Nanobody variants against a Streptomyces ANTAR domain-containing protein

The target was an ANTAR domain-containing protein from Streptomyces.

Target sequence: MEVGQLKHALASHEVVDQAIGVIVATGHMSPGESFDVLREVSMHTNIKLRHVAELVIEWGRTGNLCADVRHELDRRLAQRRAQGAASQPA

Starting nanobody, numbered sequentially along the chain: QVQLVESGGGLVQAGGSLRLSCAASGSTSSIALMGWYRQAPGKQRELVAVITSDGITNYADSVEGRSTISSDNAKNTVYLQLSSLKPEDTAVYYCNAAVPGRSPSFGFIDYWGQGTQVTVSS

The two are predicted to dock like this:
């Protein structure tokens, strides 16, 4: 019983961690910054965080992301760069 | 896919003002933010001001209170108004545009203009 509950809890968090990995690998951002981006997209789209994470994972796999979510993602990243978070052009 | 042309640089007396313009052409609908950077001889290029497509701005401490960045979306043009100019503002000023990278991507591709010289005399 306790082992099954631990496995379920670990599985519940894996999707968000996987999405963070995609953002870290493709965006050269820290895990904390990557989580903040996911949360900001979730807040501004009113899509649950877990579902945003699923969309990002699928985007990494297929290259497809719906225009609404992609547009909001781009806005969040631009705002973060403008305000100095993780922004340094070469 | 994006070309940037700066104008408005020149020689100005300390205490004076200049307005720099940056006209963007090409695939301009994809630009997420634009900005101005400057580089004085022997120094690293530094941010002066930035504006996002939805109007969020930020300024370097060295020019805050003396500069205003603005955009004219109809003309795909970004402006930098500099006032109370000091000899320390002497530099080549570069326009920058950032376009989201190809999917999947969380980074930007940066485009740069050729630069315009601003020289502030005492």

All structures and binding outcomes here were computed, not measured.

The first variant combined A32->L, S53->G, S103->G and F106->L. A32 grazed target A78, S53 had no stable contact, S103 hydrogen-bonded to target W59 and G63, and F106 lay against a largely hydrophobic patch including target T26, W59, L73 and L77. The variant was predicted to bind tighter than the start and became the running best. L32 reached target D74, and the backbones of G103 and S105 hydrogen-bonded to target R70. L106 kept most of the patch and added a backbone bond with target T26. The CDR3 loop may have seated better, though no single change could be credited.

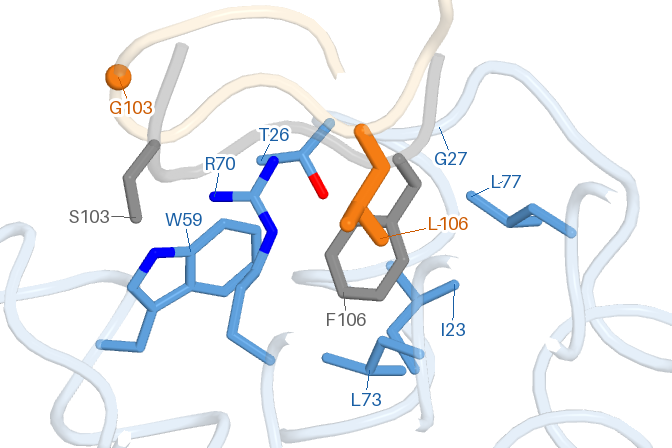
F106->L and S103->G near target T26, W59, R70 and L77, with old side chains gray, new ones orange and target residues blue. Only one of the repeated predictions is pictured each time, with dashes for its possible hydrogen bonds; the text counts only contacts that most of the models share.

Next came L32->R and L106->T, replacing the leucines against target D74 and the hydrophobic patch. Relative to the running best, the pair greatly weakened the predicted association. No reliable pose emerged, so the cause was uncertain, but small, polar threonine would probably cover the patch poorly.

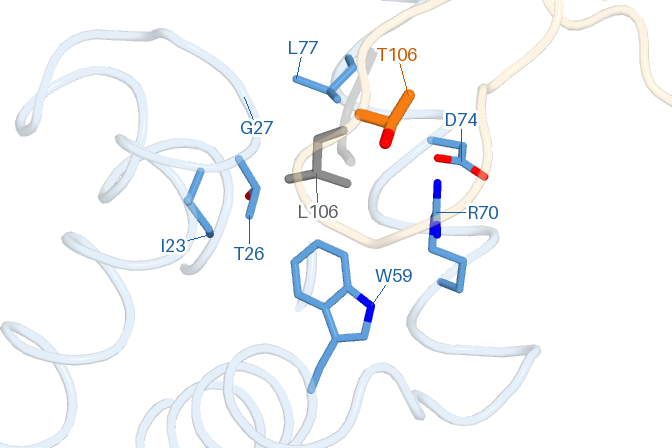
L106->T overlaid on the earlier pose, near target T26, W59 and L77.

L33->R, I56->R, P100->L and S105->G were tried together. L33 had rested on target A78 and R81, I56 on target Q79 and Q83, and P100 on target D74, while the S105 backbone bonded to target R70. The set strongly disfavored binding in the model, which could not place the nanobody with confidence. The added arginines may have been repelled by this arginine-rich target helix.

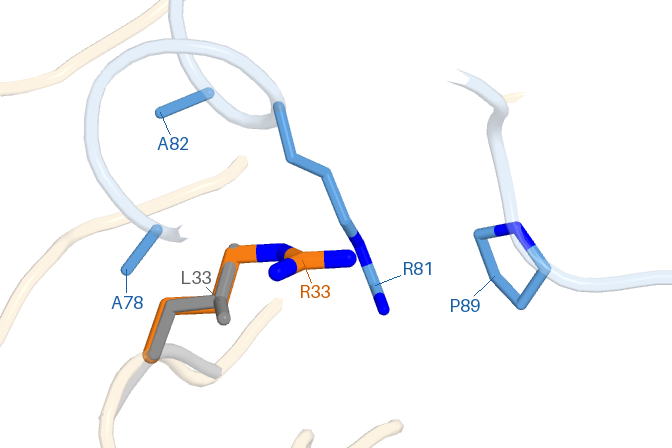
L33->R overlaid on the earlier pose, near target A78, R81 and A82.

L32->F and D110->Q altered the contact with target D74 and a salt bridge to target R81. Computationally, this binder compared very unfavorably with the running best and had no dependable pose. Neutral glutamine could not keep the salt bridge, and phenylalanine may have been too bulky.

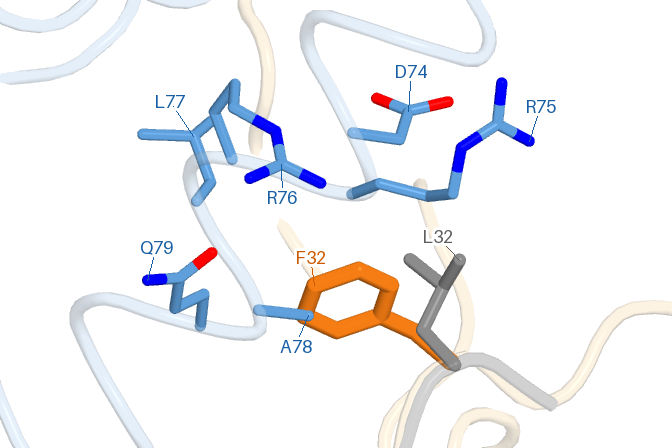
L32->F overlaid on the earlier pose, near target D74, R75 and A78.

N58->D changed a CDR2 residue that touched target A82 and hydrogen-bonded to its backbone. The variant was predicted to bind far more weakly than the running best. D58 lay against target Q83 instead, and the binder's Y37, R45 and D110 lost contacts with the target's tail, Q88 to A90. Asparagine can donate a hydrogen bond to a backbone carbonyl and aspartate cannot, which probably explained the loss.

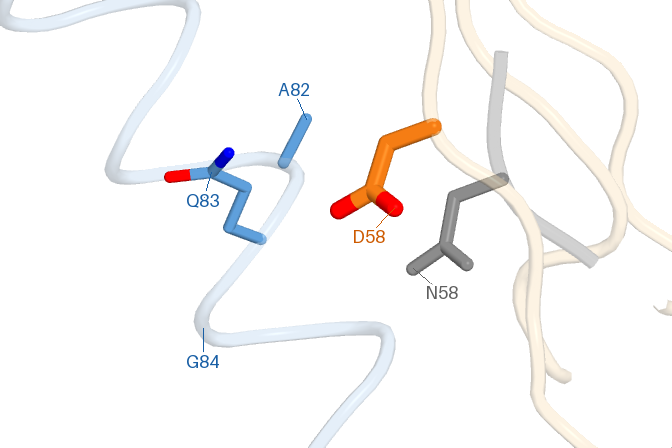
N58->D beside target A82, Q83 and G84.

The following variant carried N96->S, A98->Q, G101->L and S105->D. N96 had hydrogen-bonded to target R81, which A98 only brushed, and the backbones of G101 and S105 bonded to target R70. The changes weakened the predicted association relative to the running best. Q98 took over bonding to R81 from position 96, and the R70 bonds survived. Other contacts were gained, but the binder's L33 left target A78 and its Y37 left the tail, suggesting a less favorable seating.

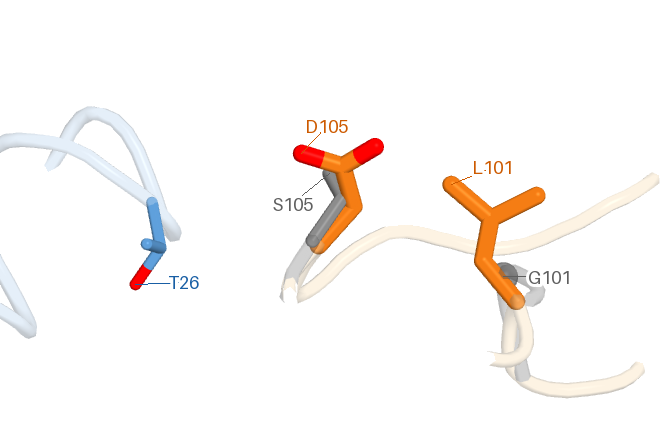
S105->D and G101->L, with target T26.

P100->G, P104->T, L106->I and D110->S all fell in CDR3, where the old residues touched target D74, W59, the hydrophobic patch and R81, respectively. Together they were computed to disfavor binding heavily. T104 still met W59, but G100 lost D74, I106 lost target L73 and the T26 backbone bond, and S110 formed no salt bridge. Tail contacts also went. Removing both prolines may additionally have loosened the loop.

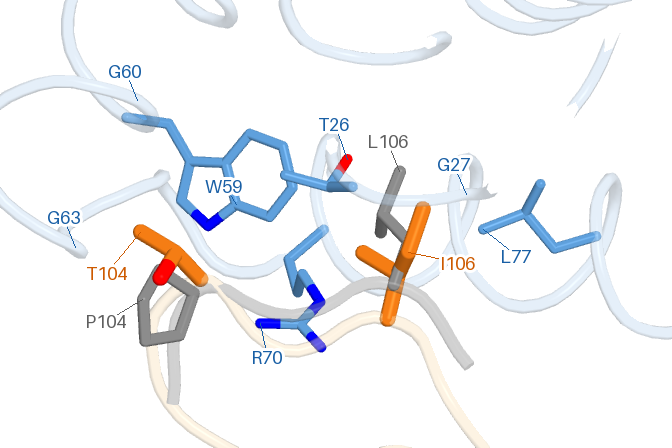
L106->I and P104->T near target T26, W59, G60 and L77.

F108->L shrank a side chain lying on target L77, A78 and R81. Computationally, the binder performed comparably to the running best, which was retained. L108 kept A78 and R81 but not L77, so the aromatic ring seemed dispensable.

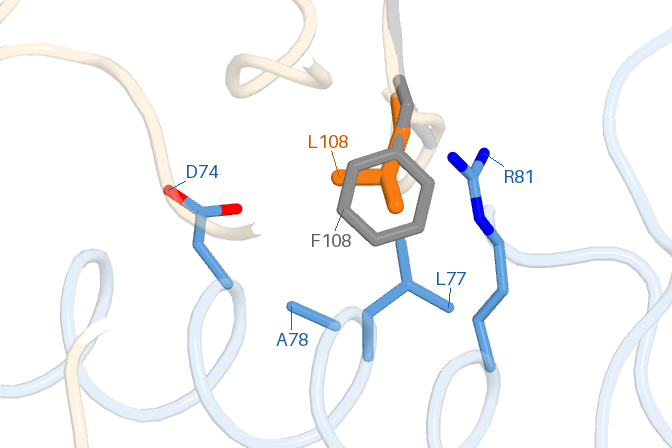
F108->L near target L77, A78 and R81.

P100->V and F108->Y replaced the proline on target D74 and that same phenylalanine. Predicted binding was much weaker than for the running best, and the pose was unresolved. Either lost loop rigidity or a hydroxyl in a nonpolar contact could have been responsible.

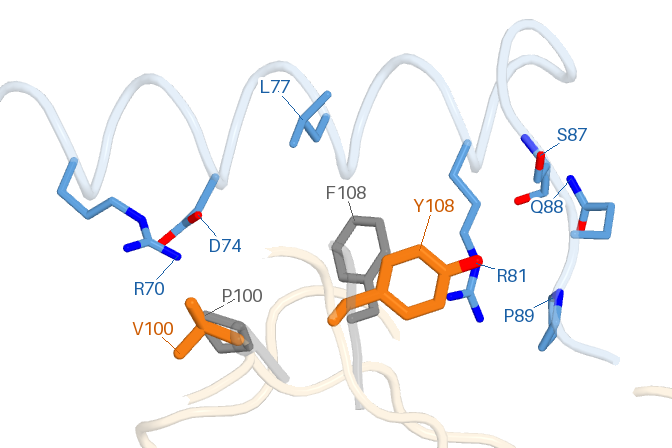
F108->Y and P100->V overlaid on the earlier pose, near target D74, L77 and R81.

Another variant combined G101->Y, L106->M, G107->K and D110->W. G101 had bonded to target R70, L106 covered the patch, G107 skimmed target L77, and D110 paired with target R81. The combination sharply weakened the modelled association and gave no trustworthy pose. Added bulk and the missing salt bridge were both plausible causes.

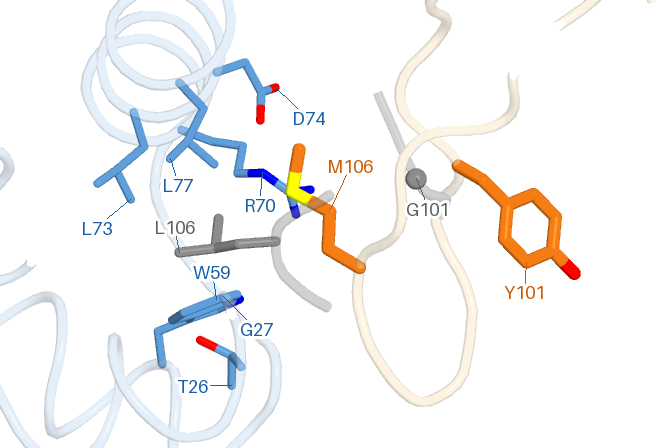
L106->M and G101->Y overlaid on the earlier pose, near target T26, W59 and R70.

P104->G removed the proline against target W59, while L106->F restored the original residue on the patch. The pair was predicted to disfavor binding. G104 made only glancing contact, F106 lacked the backbone bond with target T26, and the binder's G103 and S105 let go of target R70, although G103 gained a bond to W59. This hinted that leucine let the loop backbone sit better, though the glycine could also have mattered.

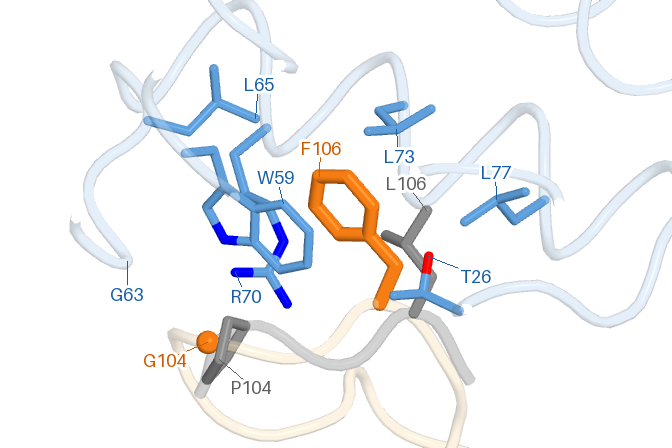
L106->F and P104->G near target T26, W59, R70 and L77.

L33->I and P104->K changed the residues on target A78 and R81 and on target W59, respectively. Computationally, this binder compared favorably with the running best and replaced it. I33 kept the same partners, while K104 hydrogen-bonded to the backbone of target R61 and lay along target T62 and G63. The binder's D54 gained a salt bridge to target R75, and its G103 a bond to W59. Lysine's amine plausibly suited the free carbonyls at the end of a target helix, but it was not tested alone.

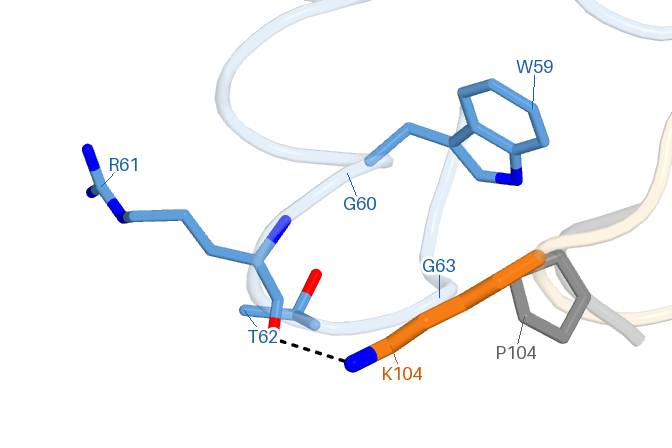
P104->K beside target W59, G60, R61, T62 and G63.

L32->D, G101->R, K104->P and S105->D followed. L32 had rested on target D74 and A78, K104 bonded to target R61, and G101 and S105 to target R70. The variant was expected to bind far more weakly than the running best. R101 kept its bond, but P104 and D105 lost theirs, and D32 sat close to the like charge of D74. That repulsion and the missing bonds probably both contributed.

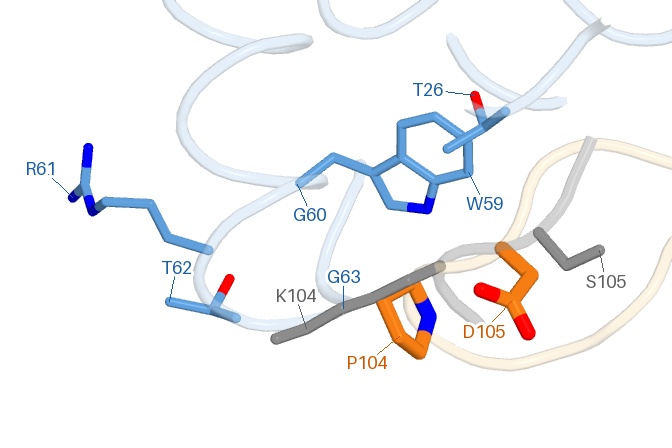
K104->P and S105->D near target W59, R61 and G63.

L32->I swapped the leucine on target D74 and A78 for its isomer. It left the predicted association essentially unaltered, and leucine stayed. I32 kept both contacts and added target R75, while the binder's D54 lost its salt bridge to that arginine. The gains and losses may have cancelled.

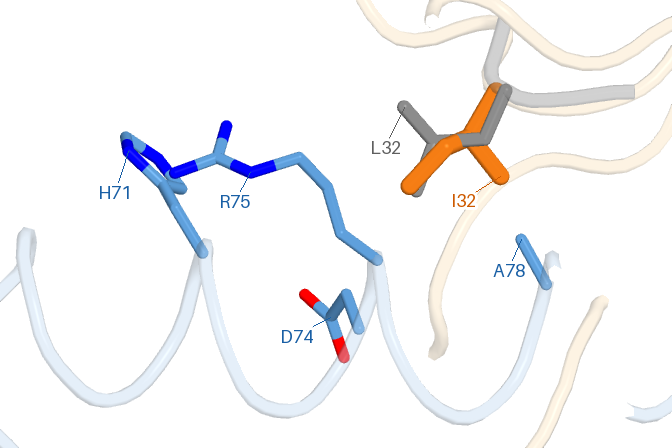
L32->I near target D74, R75 and A78.

G107->Y put a large ring where glycine had only skimmed target L77. Its computed influence on binding was neutral, and it was not kept. Y107 found no lasting contact, so it probably pointed away from the target.

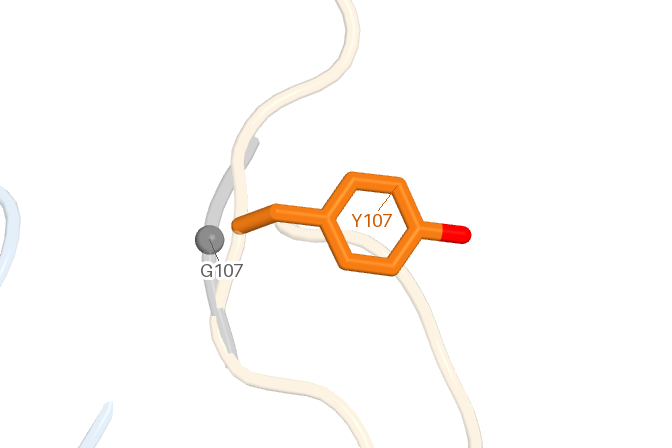
G107->Y, with no target residue near enough to be drawn.

G101->R was then tried alone, at a position whose backbone bonded to target R70. Computationally, the binder compared favorably with the running best and took its place. R101 kept just that backbone bond, while the binder's K104 gained a bond to the backbone of target G60 and left T62. The contacts did not clearly explain the gain, though replacing glycine may have steadied the loop.

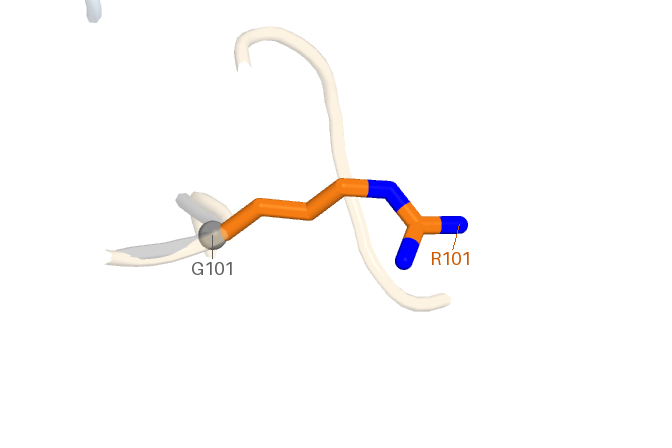
G101->R, with no target residue close enough to appear.

D54->N and G107->N changed the aspartate paired with target R75 and R76 and the glycine near target L77. The variant was predicted to bind much more weakly than the running best, with no credible pose. Since position 107 had tolerated tyrosine, losing the charge at 54 was the likelier cause, though this was not isolated.

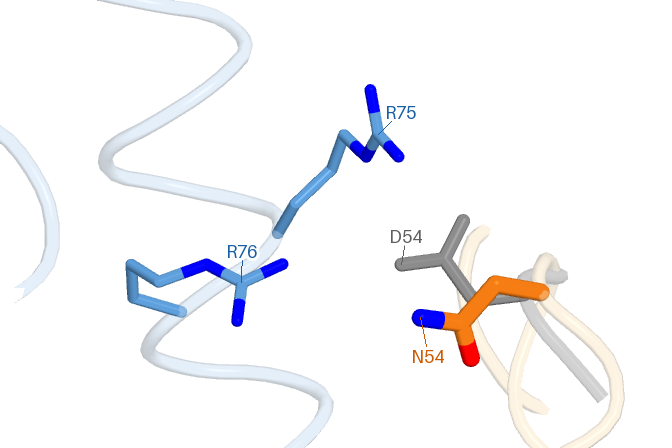
D54->N overlaid on the earlier pose, beside target R75 and R76.

T52->H and G103->K enlarged two small residues. T52 had lightly touched target A78, Q79 and A82, and the G103 backbone bonded to target W59 and R70. Relative to the running best, the pair weakened the predicted association. H52 settled against A78 and Q79 and K103 kept the backbone bonds, but the binder's K104 no longer lay against target G60. Crowding, or a positive charge near R70, may have been the cost.

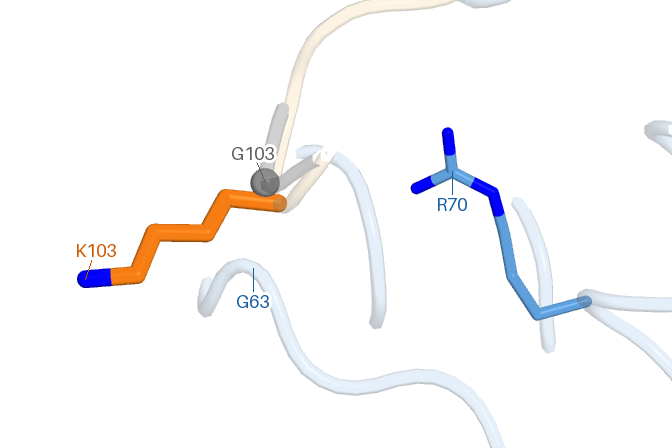
G103->K near target G63 and R70.

I33->V shortened the side chain on target A78 and R81. The change was neutral for modelled binding and was not adopted. V33 kept only A78, while the binder's F108 picked up R81, perhaps compensating.

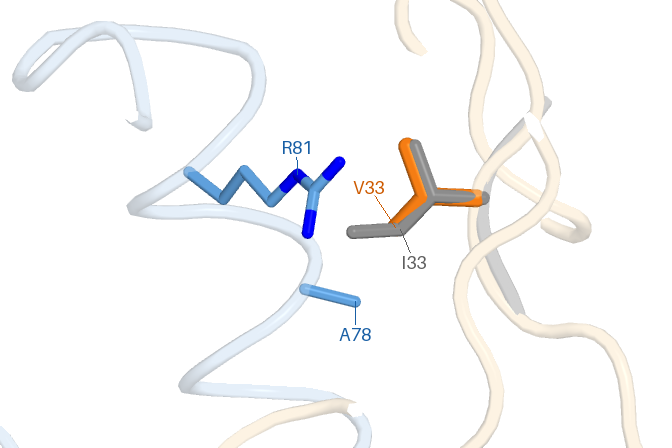
I33->V beside target A78 and R81.

The best design overall carried A32->L, L33->I, S53->G, G101->R, S103->G, P104->K and F106->L. It was predicted to bind far better than the start, with a confidently modelled interface.

Final sequence: QVQLVESGGGLVQAGGSLRLSCAASGSTSSILIMGWYRQAPGKQRELVAVITGDGITNYADSVEGRSTISSDNAKNTVYLQLSSLKPEDTAVYYCNAAVPRRGKSLGFIDYWGQGTQVTVSS

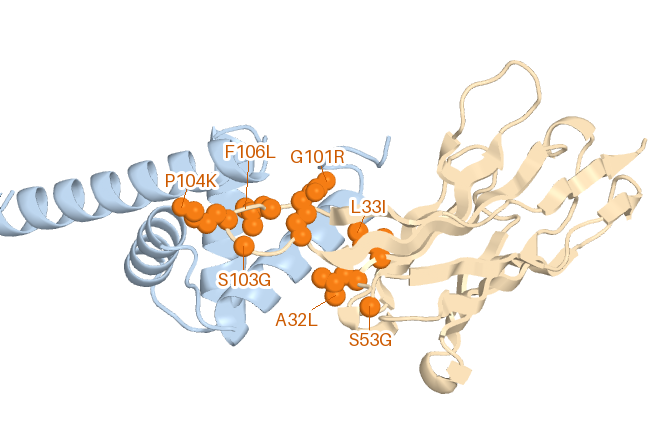
The final complex, with the target pale blue, the binder pale orange and the side chains that differ from the start as orange spheres.

The predictions favored a binder whose CDR3 set L106 into the target's hydrophobic patch of I23, T26, G27, W59, L73 and L77, with backbone bonds from binder positions 101, 103 and 105 to target R70. Arginine was preferred to glycine at 101, and the best designs had glycine at 103 and lysine at 104, the latter reaching the target backbone around G60 and R61. Along the target helix from D74 to Q83, medium-sized nonpolar side chains suited binder positions 32, 33 and 56, and phenylalanine or leucine served at 108.

The favored polar contacts were binder D54 with target R75 and R76, binder D110 and N96 with target R81, and binder N58 with the backbone of target A82. Framework residues Y37, R45 and W112 held the target's tail. The clearest thing to avoid was aspartate in place of the hydrogen-bond donor at 58. Predicted binding also fell whenever a variant neutralized D54 or D110, replaced P100, S105 or L106, or put a charge at 32 or 33, although those changes were only ever tested alongside others.